# Changing a minibinder against an EthD domain protein

The target was an EthD domain-containing protein from Pleosporales, possibly a single domain of it. Its site combined a helical stretch with a neighboring loop and strand, mixing hydrophobic and charged side chains.

Target sequence: MSTLSKITFTSTVLYKRTPDLKFDLDYYLAHHIPLCLRLWKPRGVLDCRVVEAAPDQEYAYICTMMWGDESEFKTAFAQEDEIKEIMGDVGNYTNGKPITVAGRVVTG

Starting minibinder, 89 residues: NSNELRPGETEYERLKRLVRENLRWAYNFLGKSDPEALEEIIEEFFRNLEDPEFRRKTEEAGVQSKEFFSDFFRVLRRVERRRERRRRQ

Backbone model:
Amino acid sequence: MSTLSKITFTSTVLYKRTPDLKFDLDYYLAHHIPLCLRLWKPRGVLDCRVVEAAPDQEYAYICTMMWGDESEFKTAFAQEDEIKEIMGDVGNYTNGKPITVAGRVVTG
Amino acid sequence: NSNELRPGETEYERLKRLVRENLRWAYNFLGKSDPEALEEIIEEFFRNLEDPEFRRKTEEAGVQSKEFFSDFFRVLRRVERRRERRRRQ
């Protein structure tokens, strides 16, 4: 519970389930997520949750990054070389088109 | 497959479709949501694609590559500076 009280902003990436989706979950968990956490933990990310959704759901995979506050998120995403490295790794695990939703936590 | 050539679509039309889709994703990934700014980014990227050398490099690198997103950031910065200048008049 201690990290939840510090979280004020989240960013969520969703991967739509399509018949042609390819998603290398092993690479994602072993390489992509660790890359993100290596770059973002020093900048205020507090937790990361990856969901493999039930087979009948519109989205197949969902990743939520939990930030201490919005300013930390914005500072992290202003680091062009870091973001370019993260974006450039997407093609290594998926042909899917992620959707991103980010926002302020409005509950307790 | 959304990445495949569609019936009646030229290869250049396919490239532009994939570029638009991945620019929108990259813009939203940065937490940005201004639809007019996004359209300016897309339009400028499309103007760059009229140059055969830029088009060839984009086709070779693909739209989920480090080189593609490097180009996105360059266009993003140029569009943002242009919009800031307009606001200051």

All structures and binding effects here were predicted by computer, not measured in a laboratory.

Residues belong to the binder unless I call them the target's. Helices 1 and 4 of the binder faced the site. Each variant was built from and compared with the reference, the best design so far, initially the starting design.

## 1. Asn28 to Tyr, Arg77 to Asn

Asn28, in helix 1, grazed the target's Thr100, while Arg77, in helix 4, formed a salt bridge with its Glu80. When these became Tyr and Asn, predicted binding stayed put. Tyr28 remained peripheral, and Asn77 hydrogen-bonded to the same glutamate, suggesting that the salt bridge was dispensable.

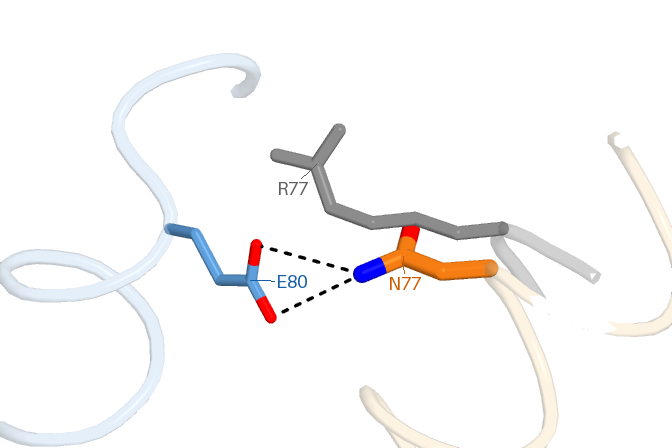
Arg77 to Asn beside target Glu80, with the old side chain gray, the new one orange and the target's residues blue. In every panel, a dashed line is a polar contact in that particular model; a bond that most other predictions lack is treated as absent in the text.

## 2. Asn28 to Tyr, Phe73 to Tyr

The same change at Asn28 came with tyrosine replacing Phe73, which lay in helix 4 against the target's Glu80, Ile83 and Met87. This variant's predicted affinity stayed about level with the reference. Tyr73 traded the target's Ile83 for Lys84, so either aromatic ring apparently served.

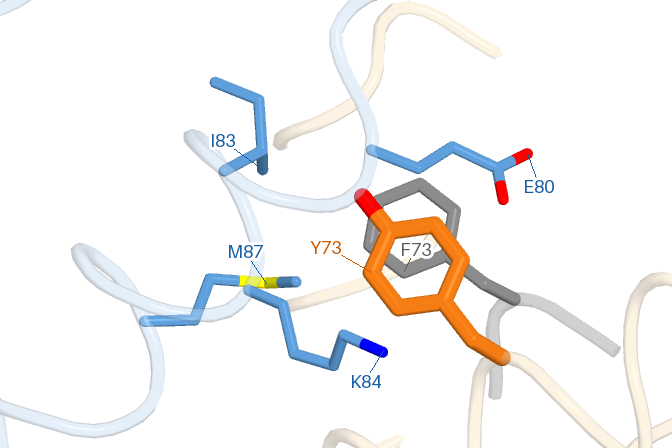
Phe73 to Tyr, with target Glu80, Ile83, Lys84 and Met87.

## 3. Phe29 to Met

Phe29, in helix 1, nestled against the target's Phe77, Ile86, Met87 and Thr100. As a result of its change to Met, computed affinity decreased. Met29 missed the target's Ile86, and Phe73 lost the target's Met87. A flexible chain probably filled this hydrophobic patch less well than a ring.

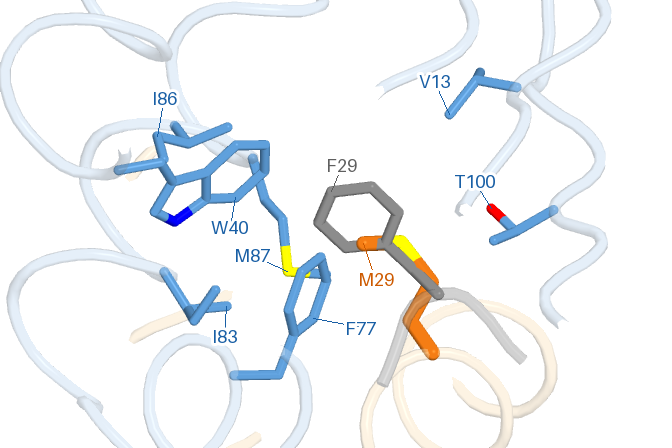
Phe29 to Met, with target Phe77, Ile86, Met87 and Thr100.

## 4. Phe29 to Leu, Phe73 to Met

Here both phenylalanines, each touching the target's Met87, gave up their rings. If I had to sum up the prediction in a word, it'd be worse. Leu29 missed the target's Ile86, and Met73 kept only its Glu80. New contacts elsewhere apparently couldn't replace the aromatic packing, although neither change was isolated.

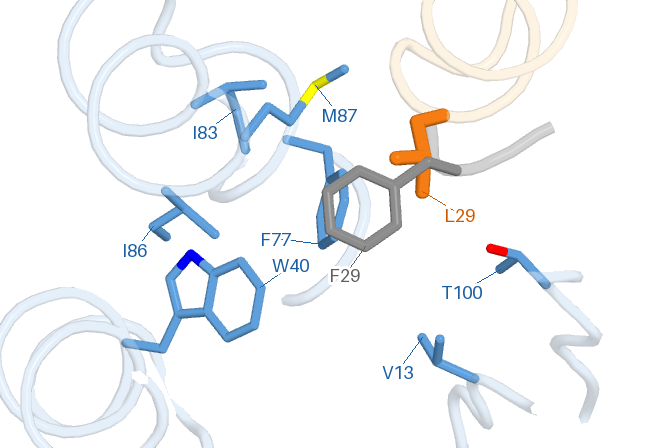
Phe29 to Leu, with target Phe77, Ile86, Met87 and Thr100.

## 5. Glu59 to Val, Lys66 to Glu

Let's talk about changing Glu59, in helix 3 with no lasting target contact, and Lys66, in helix 4 brushing the target's Lys84 and Gly88. The pair helped predicted binding and became the reference.

Val59 stayed off the interface, while Glu66 settled against the target's Lys84 and Glu85. Reversing a positive charge near a target lysine plausibly relieved repulsion, but the credit belonged to the pair.

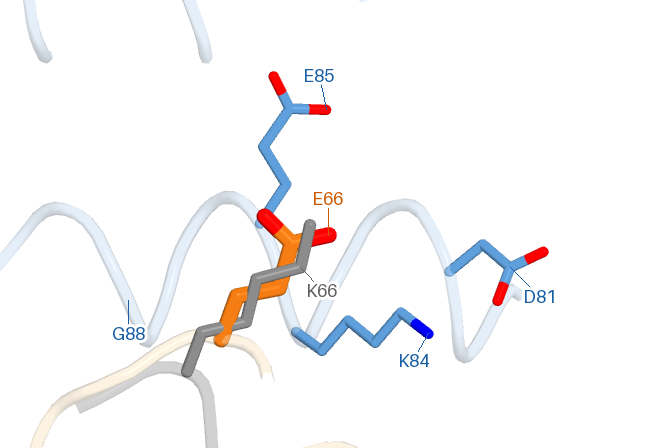
Lys66 to Glu, with target Asp81, Lys84, Glu85 and Gly88.

## 6. Trp25 to Asn

Trp25, in helix 1, covered the target's Met87, Val90, Lys97 and Pro98, and hydrogen-bonded to that proline's backbone. Under the change to Asn, the modelled interface became far weaker. Asn25 only skimmed the target's Lys97 and Pro98, probably because a small polar group couldn't replace a broad hydrophobic ring.

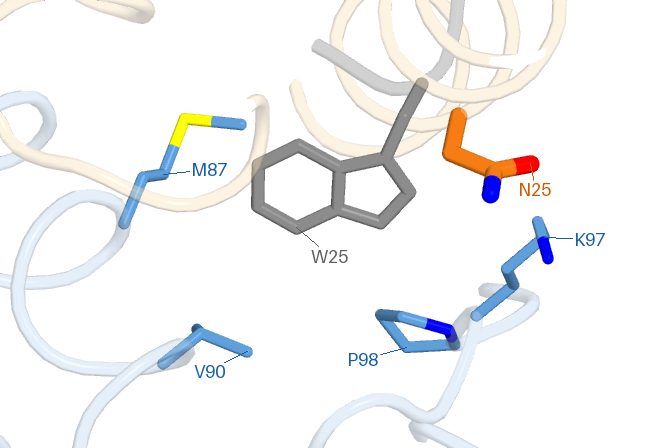
Trp25 to Asn, with target Met87, Val90, Lys97 and Pro98.

## 7. Gln64 to Phe

Gln64 sat in a loop, lightly touching the target's Met87, Gly88 and Gly91. When it became Phe, predicted binding went down. The ring reached the target's Met87, Val90 and Lys97, but Ala26 and Leu30 lost that methionine. The added bulk may have displaced existing packing.

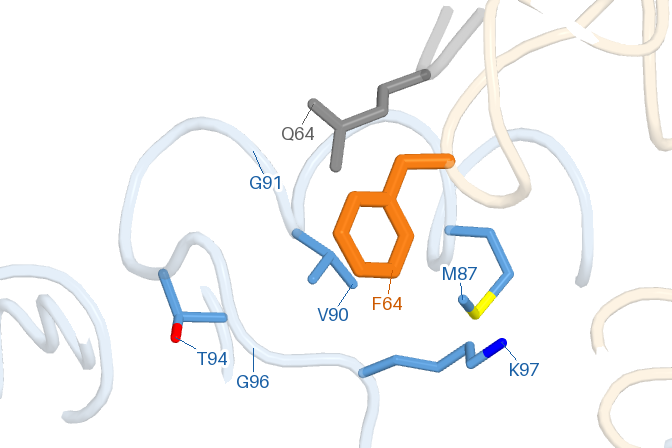
Gln64 to Phe, with target Met87, Val90 and Lys97.

## 8. Glu66 to Gly, Phe69 to Gln

In helix 4, Glu66 met the target's Lys84 and Glu85, and Phe69 its Lys84, Met87 and Gly88. With Gly and Gln there, predicted affinity sank far below the reference. Gly66 hardly reached the target, and Gln69 kept only the methionine. Lost packing and a glycine-loosened helix could both have contributed.

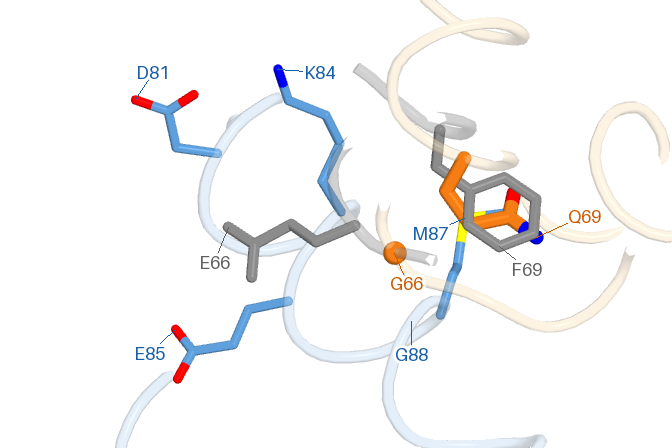
Phe69 to Gln and Glu66 to Gly, with target Lys84, Glu85, Met87 and Gly88.

## 9. Phe72 to Arg

Phe72, in helix 4, made only glancing contact with the target's Met87. As a result of its change to Arg, computed affinity decreased sharply, and no reliable bound arrangement emerged. So slight a contact didn't explain this; perhaps the ring supported the binder's own core.

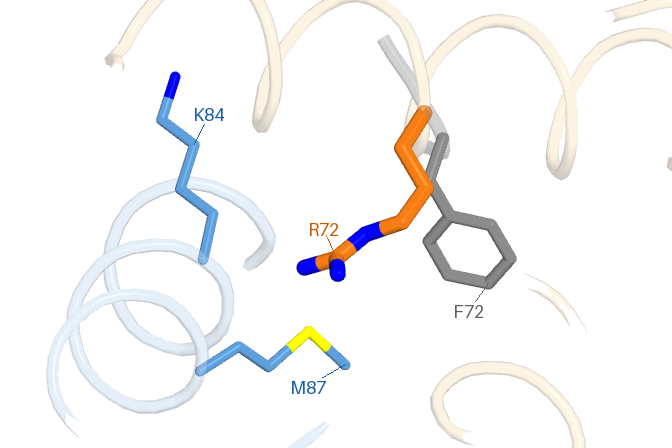
Phe72 to Arg, laid onto the earlier design's pose, with target Lys84 and Met87.

## 10. Gln64 to Glu

Gln64, at the fringe of the target's Met87, Gly88 and Gly91, became Glu. In a word, the prediction was neutral. Glu64 formed a salt bridge with the target's Lys97, whose benefit may have been offset by the cost of drawing charges out of water.

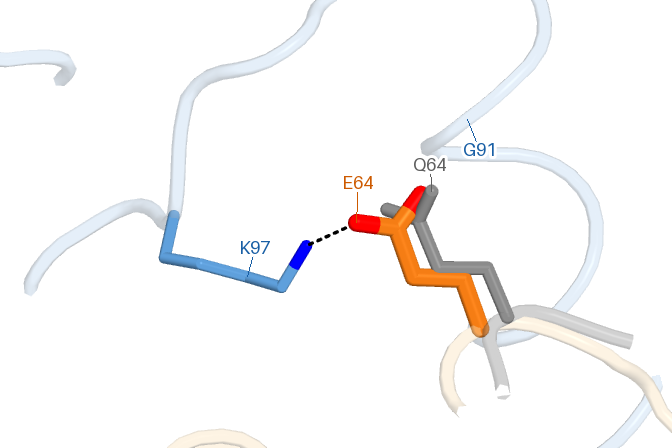
Gln64 to Glu, with target Gly91 and Lys97.

## 11. Glu66 to Ser, Arg77 to Glu

Let's consider replacing Glu66, against the target's Lys84 and Glu85, and Arg77, paired with its Glu80. Together the changes hurt predicted binding. Ser66 merely brushed the target's Gly88, Glu77 lost steady contact, and Trp25 lost its hydrogen bond. Poorer charge matching at either position could have been responsible.

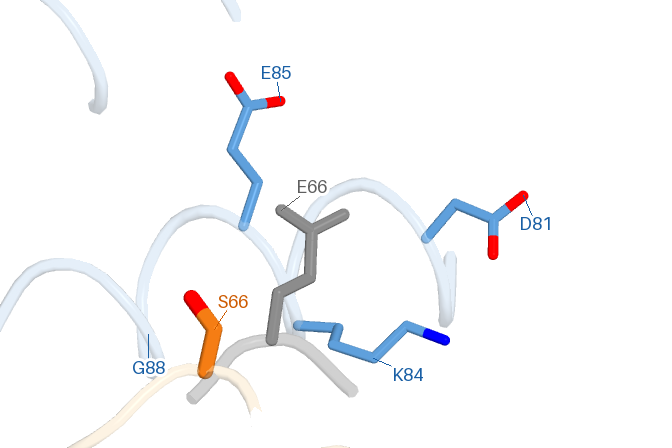
Glu66 to Ser, with target Asp81, Lys84, Glu85 and Gly88.

## 12. Phe69 to Trp, Arg77 to Ser

Phe69 rested on the target's Lys84, Met87 and Gly88, and Arg77 bridged to its Glu80. Under these changes, the modelled interface became neither stronger nor weaker. Trp69 covered the target's Ile83, Lys84 and Met87, while Ser77 made no lasting contact. Either the bridge mattered little or the larger ring compensated.

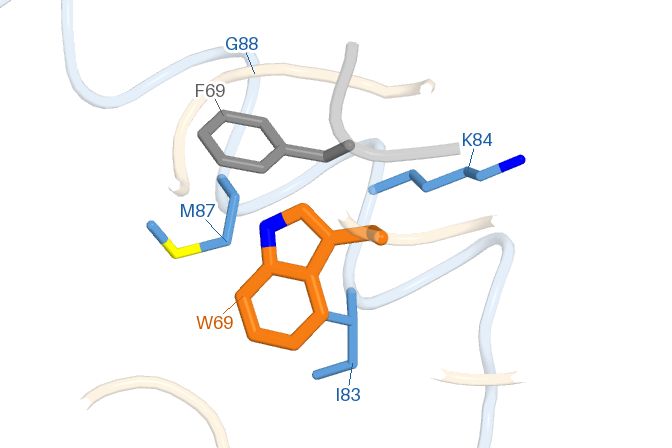
Phe69 to Trp, with target Ile83, Lys84, Met87 and Gly88.

## 13. Leu30 to Phe, Glu66 to Val

Leu30, in helix 1, touched the target's Met87, and Glu66 its Lys84 and Glu85. When they became Phe and Val, predicted binding went down steeply. The binder could no longer be placed reliably. Crowding at position 30 and the lost charge at 66 were both possible causes.

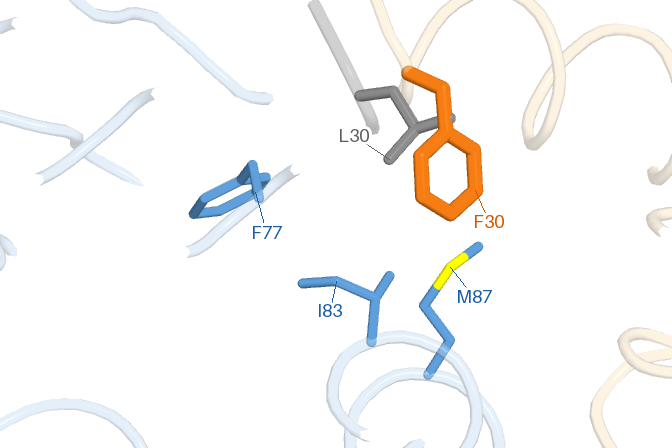
Leu30 to Phe, with target Phe77, Ile83 and Met87.

## 14. Ser70 to Leu

Ser70, in helix 4, lay against the target's Lys84 and hydrogen-bonded to it. The Leu variant's predicted affinity sank far below the reference. Leucine still touched the lysine but lost the bond, suggesting that this spot needed a small or polar side chain.

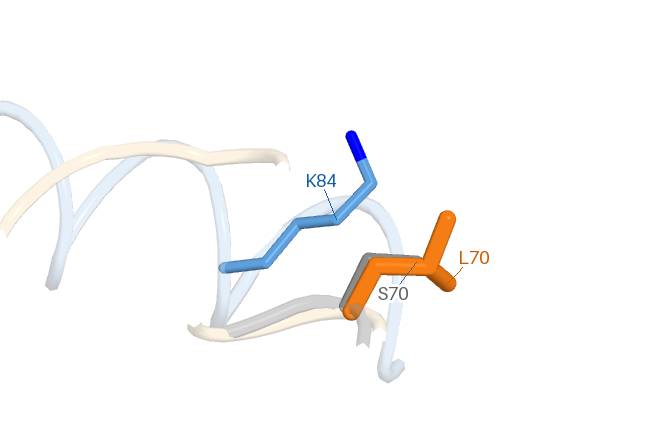
Ser70 to Leu, with target Lys84.

## 15. Leu30 to Val

Leu30 leaned on the target's Met87. As a result of shortening it to Val, computed affinity decreased. Val30 only grazed the target's Phe77 and Ile83, and Ala26 and Phe73 also lost the methionine. Leucine's shape probably helped seat both helices.

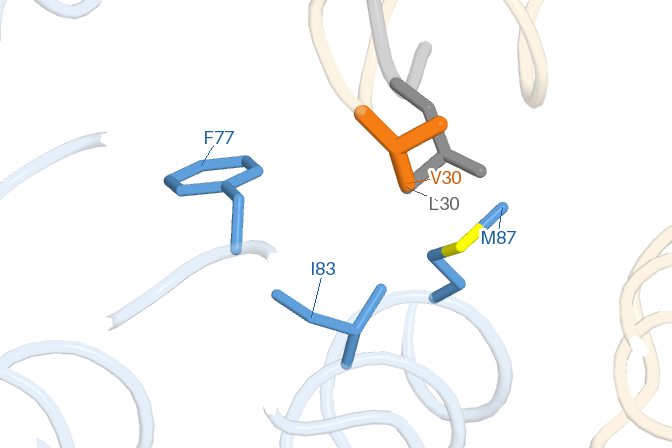
Leu30 to Val, with target Phe77, Ile83 and Met87.

## 16. Glu21 to Val

Glu21, in helix 1, had originally formed a salt bridge with the target's Lys97, but in the reference scarcely touched it. If I had to sum up the prediction for Val in a word, it'd be better. This variant became the reference.

Val21 also just brushed that lysine, while Asn22 gained a hydrogen bond to it. The benefit may therefore have been indirect.

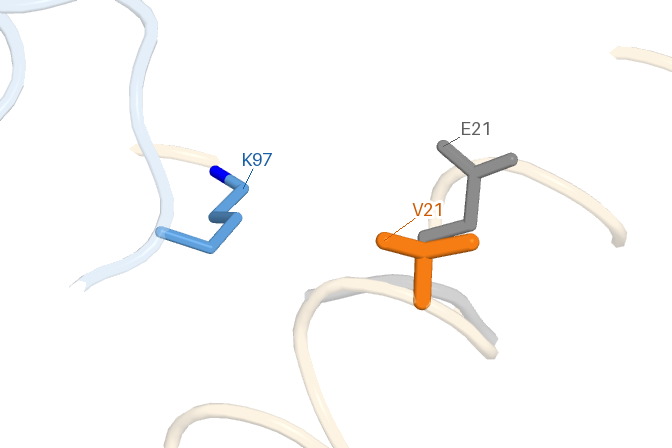
Glu21 to Val, with target Lys97.

## 17. Trp25 to Phe

Let's talk about Phe in place of Trp25, which still covered the target's Met87, Val90, Lys97 and Pro98. It hurt predicted binding. Phe25 kept the methionine and proline but lost the rest, including the backbone hydrogen bond. The smaller ring, lacking tryptophan's NH group, apparently fitted less well in this setting.

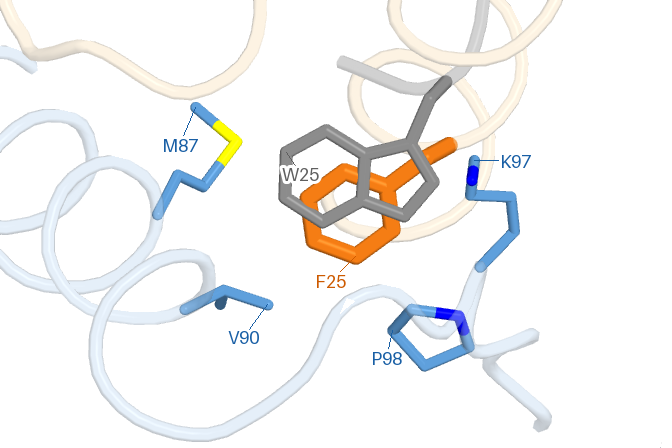
Trp25 to Phe, with target Met87, Val90, Lys97 and Pro98.

## 18. Trp25 to Phe, Gln64 to Gly

The same change at Trp25 came with glycine replacing Gln64, which skimmed the target's Met87, Gly88, Gly91 and Lys97. This variant's predicted affinity rose above the reference, and both changes were kept.

Phe25 now reached the target's Lys97 as well as its Met87 and Pro98, and Asn22 retained its hydrogen bond. Since Phe25 alone had hurt, Gly64 made the difference, despite hardly touching the target. Perhaps a slimmer, more flexible loop let the ring settle. Glycine was never tried alongside Trp25.

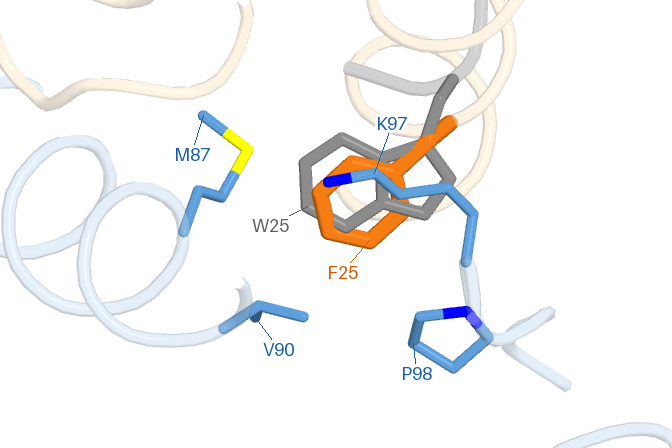
Trp25 to Phe, with target Met87, Val90, Lys97 and Pro98.

## 19. Leu30 to Lys

Leu30 now only grazed the target's Phe77 and Ile83. Under the change to Lys, the modelled interface became far weaker, with no dependable placement of the binder. A charge in these hydrophobic surroundings probably disrupted the interface or the binder's fold.

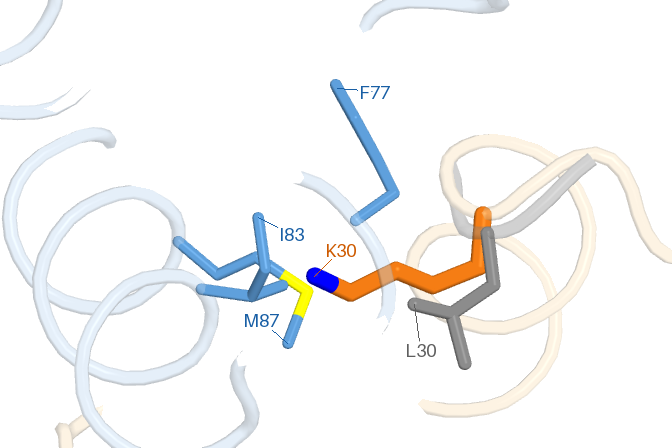
Leu30 to Lys, laid onto the earlier design's pose, with target Phe77, Ile83 and Met87.

## What this target wants from a binder

The best design was variant 18, predicted to bind far better than the start. It carried Glu21 to Val, Trp25 to Phe, Glu59 to Val, Gln64 to Gly and Lys66 to Glu.

Final sequence: NSNELRPGETEYERLKRLVRVNLRFAYNFLGKSDPEALEEIIEEFFRNLEDPEFRRKTVEAGVGSEEFFSDFFRVLRRVERRRERRRRQ

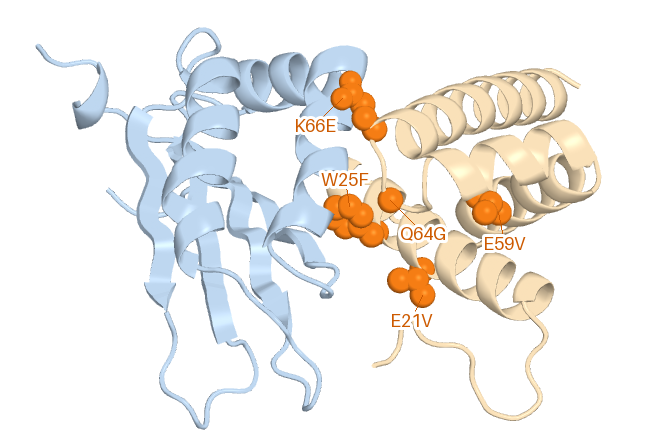
The final complex, with the target pale blue, the binder pale orange and side chains that differ from the start as orange spheres.

The predictions favored aromatic rings at binder positions 25, 29, 69 and 73, gathered around the target's Met87. Position 29 did best with Phe, and position 25 with Trp unless Gly64 accompanied Phe. Variants carrying Trp69 or Tyr73 held level.

Around that center, they favored Ser70 and probably an acidic residue at 66 beside the target's Lys84, and Val21 near its Lys97, where Asn22 supplied a hydrogen bond. Salt bridges from positions 64 and 77 brought no clear advantage.

They disfavored a small polar residue at 25, Phe at 64, Leu at 70, a shorter side chain at 30, and positive charges replacing Leu30 or Phe72. Those two hydrophobic residues were worth keeping even when they scarcely touched the target.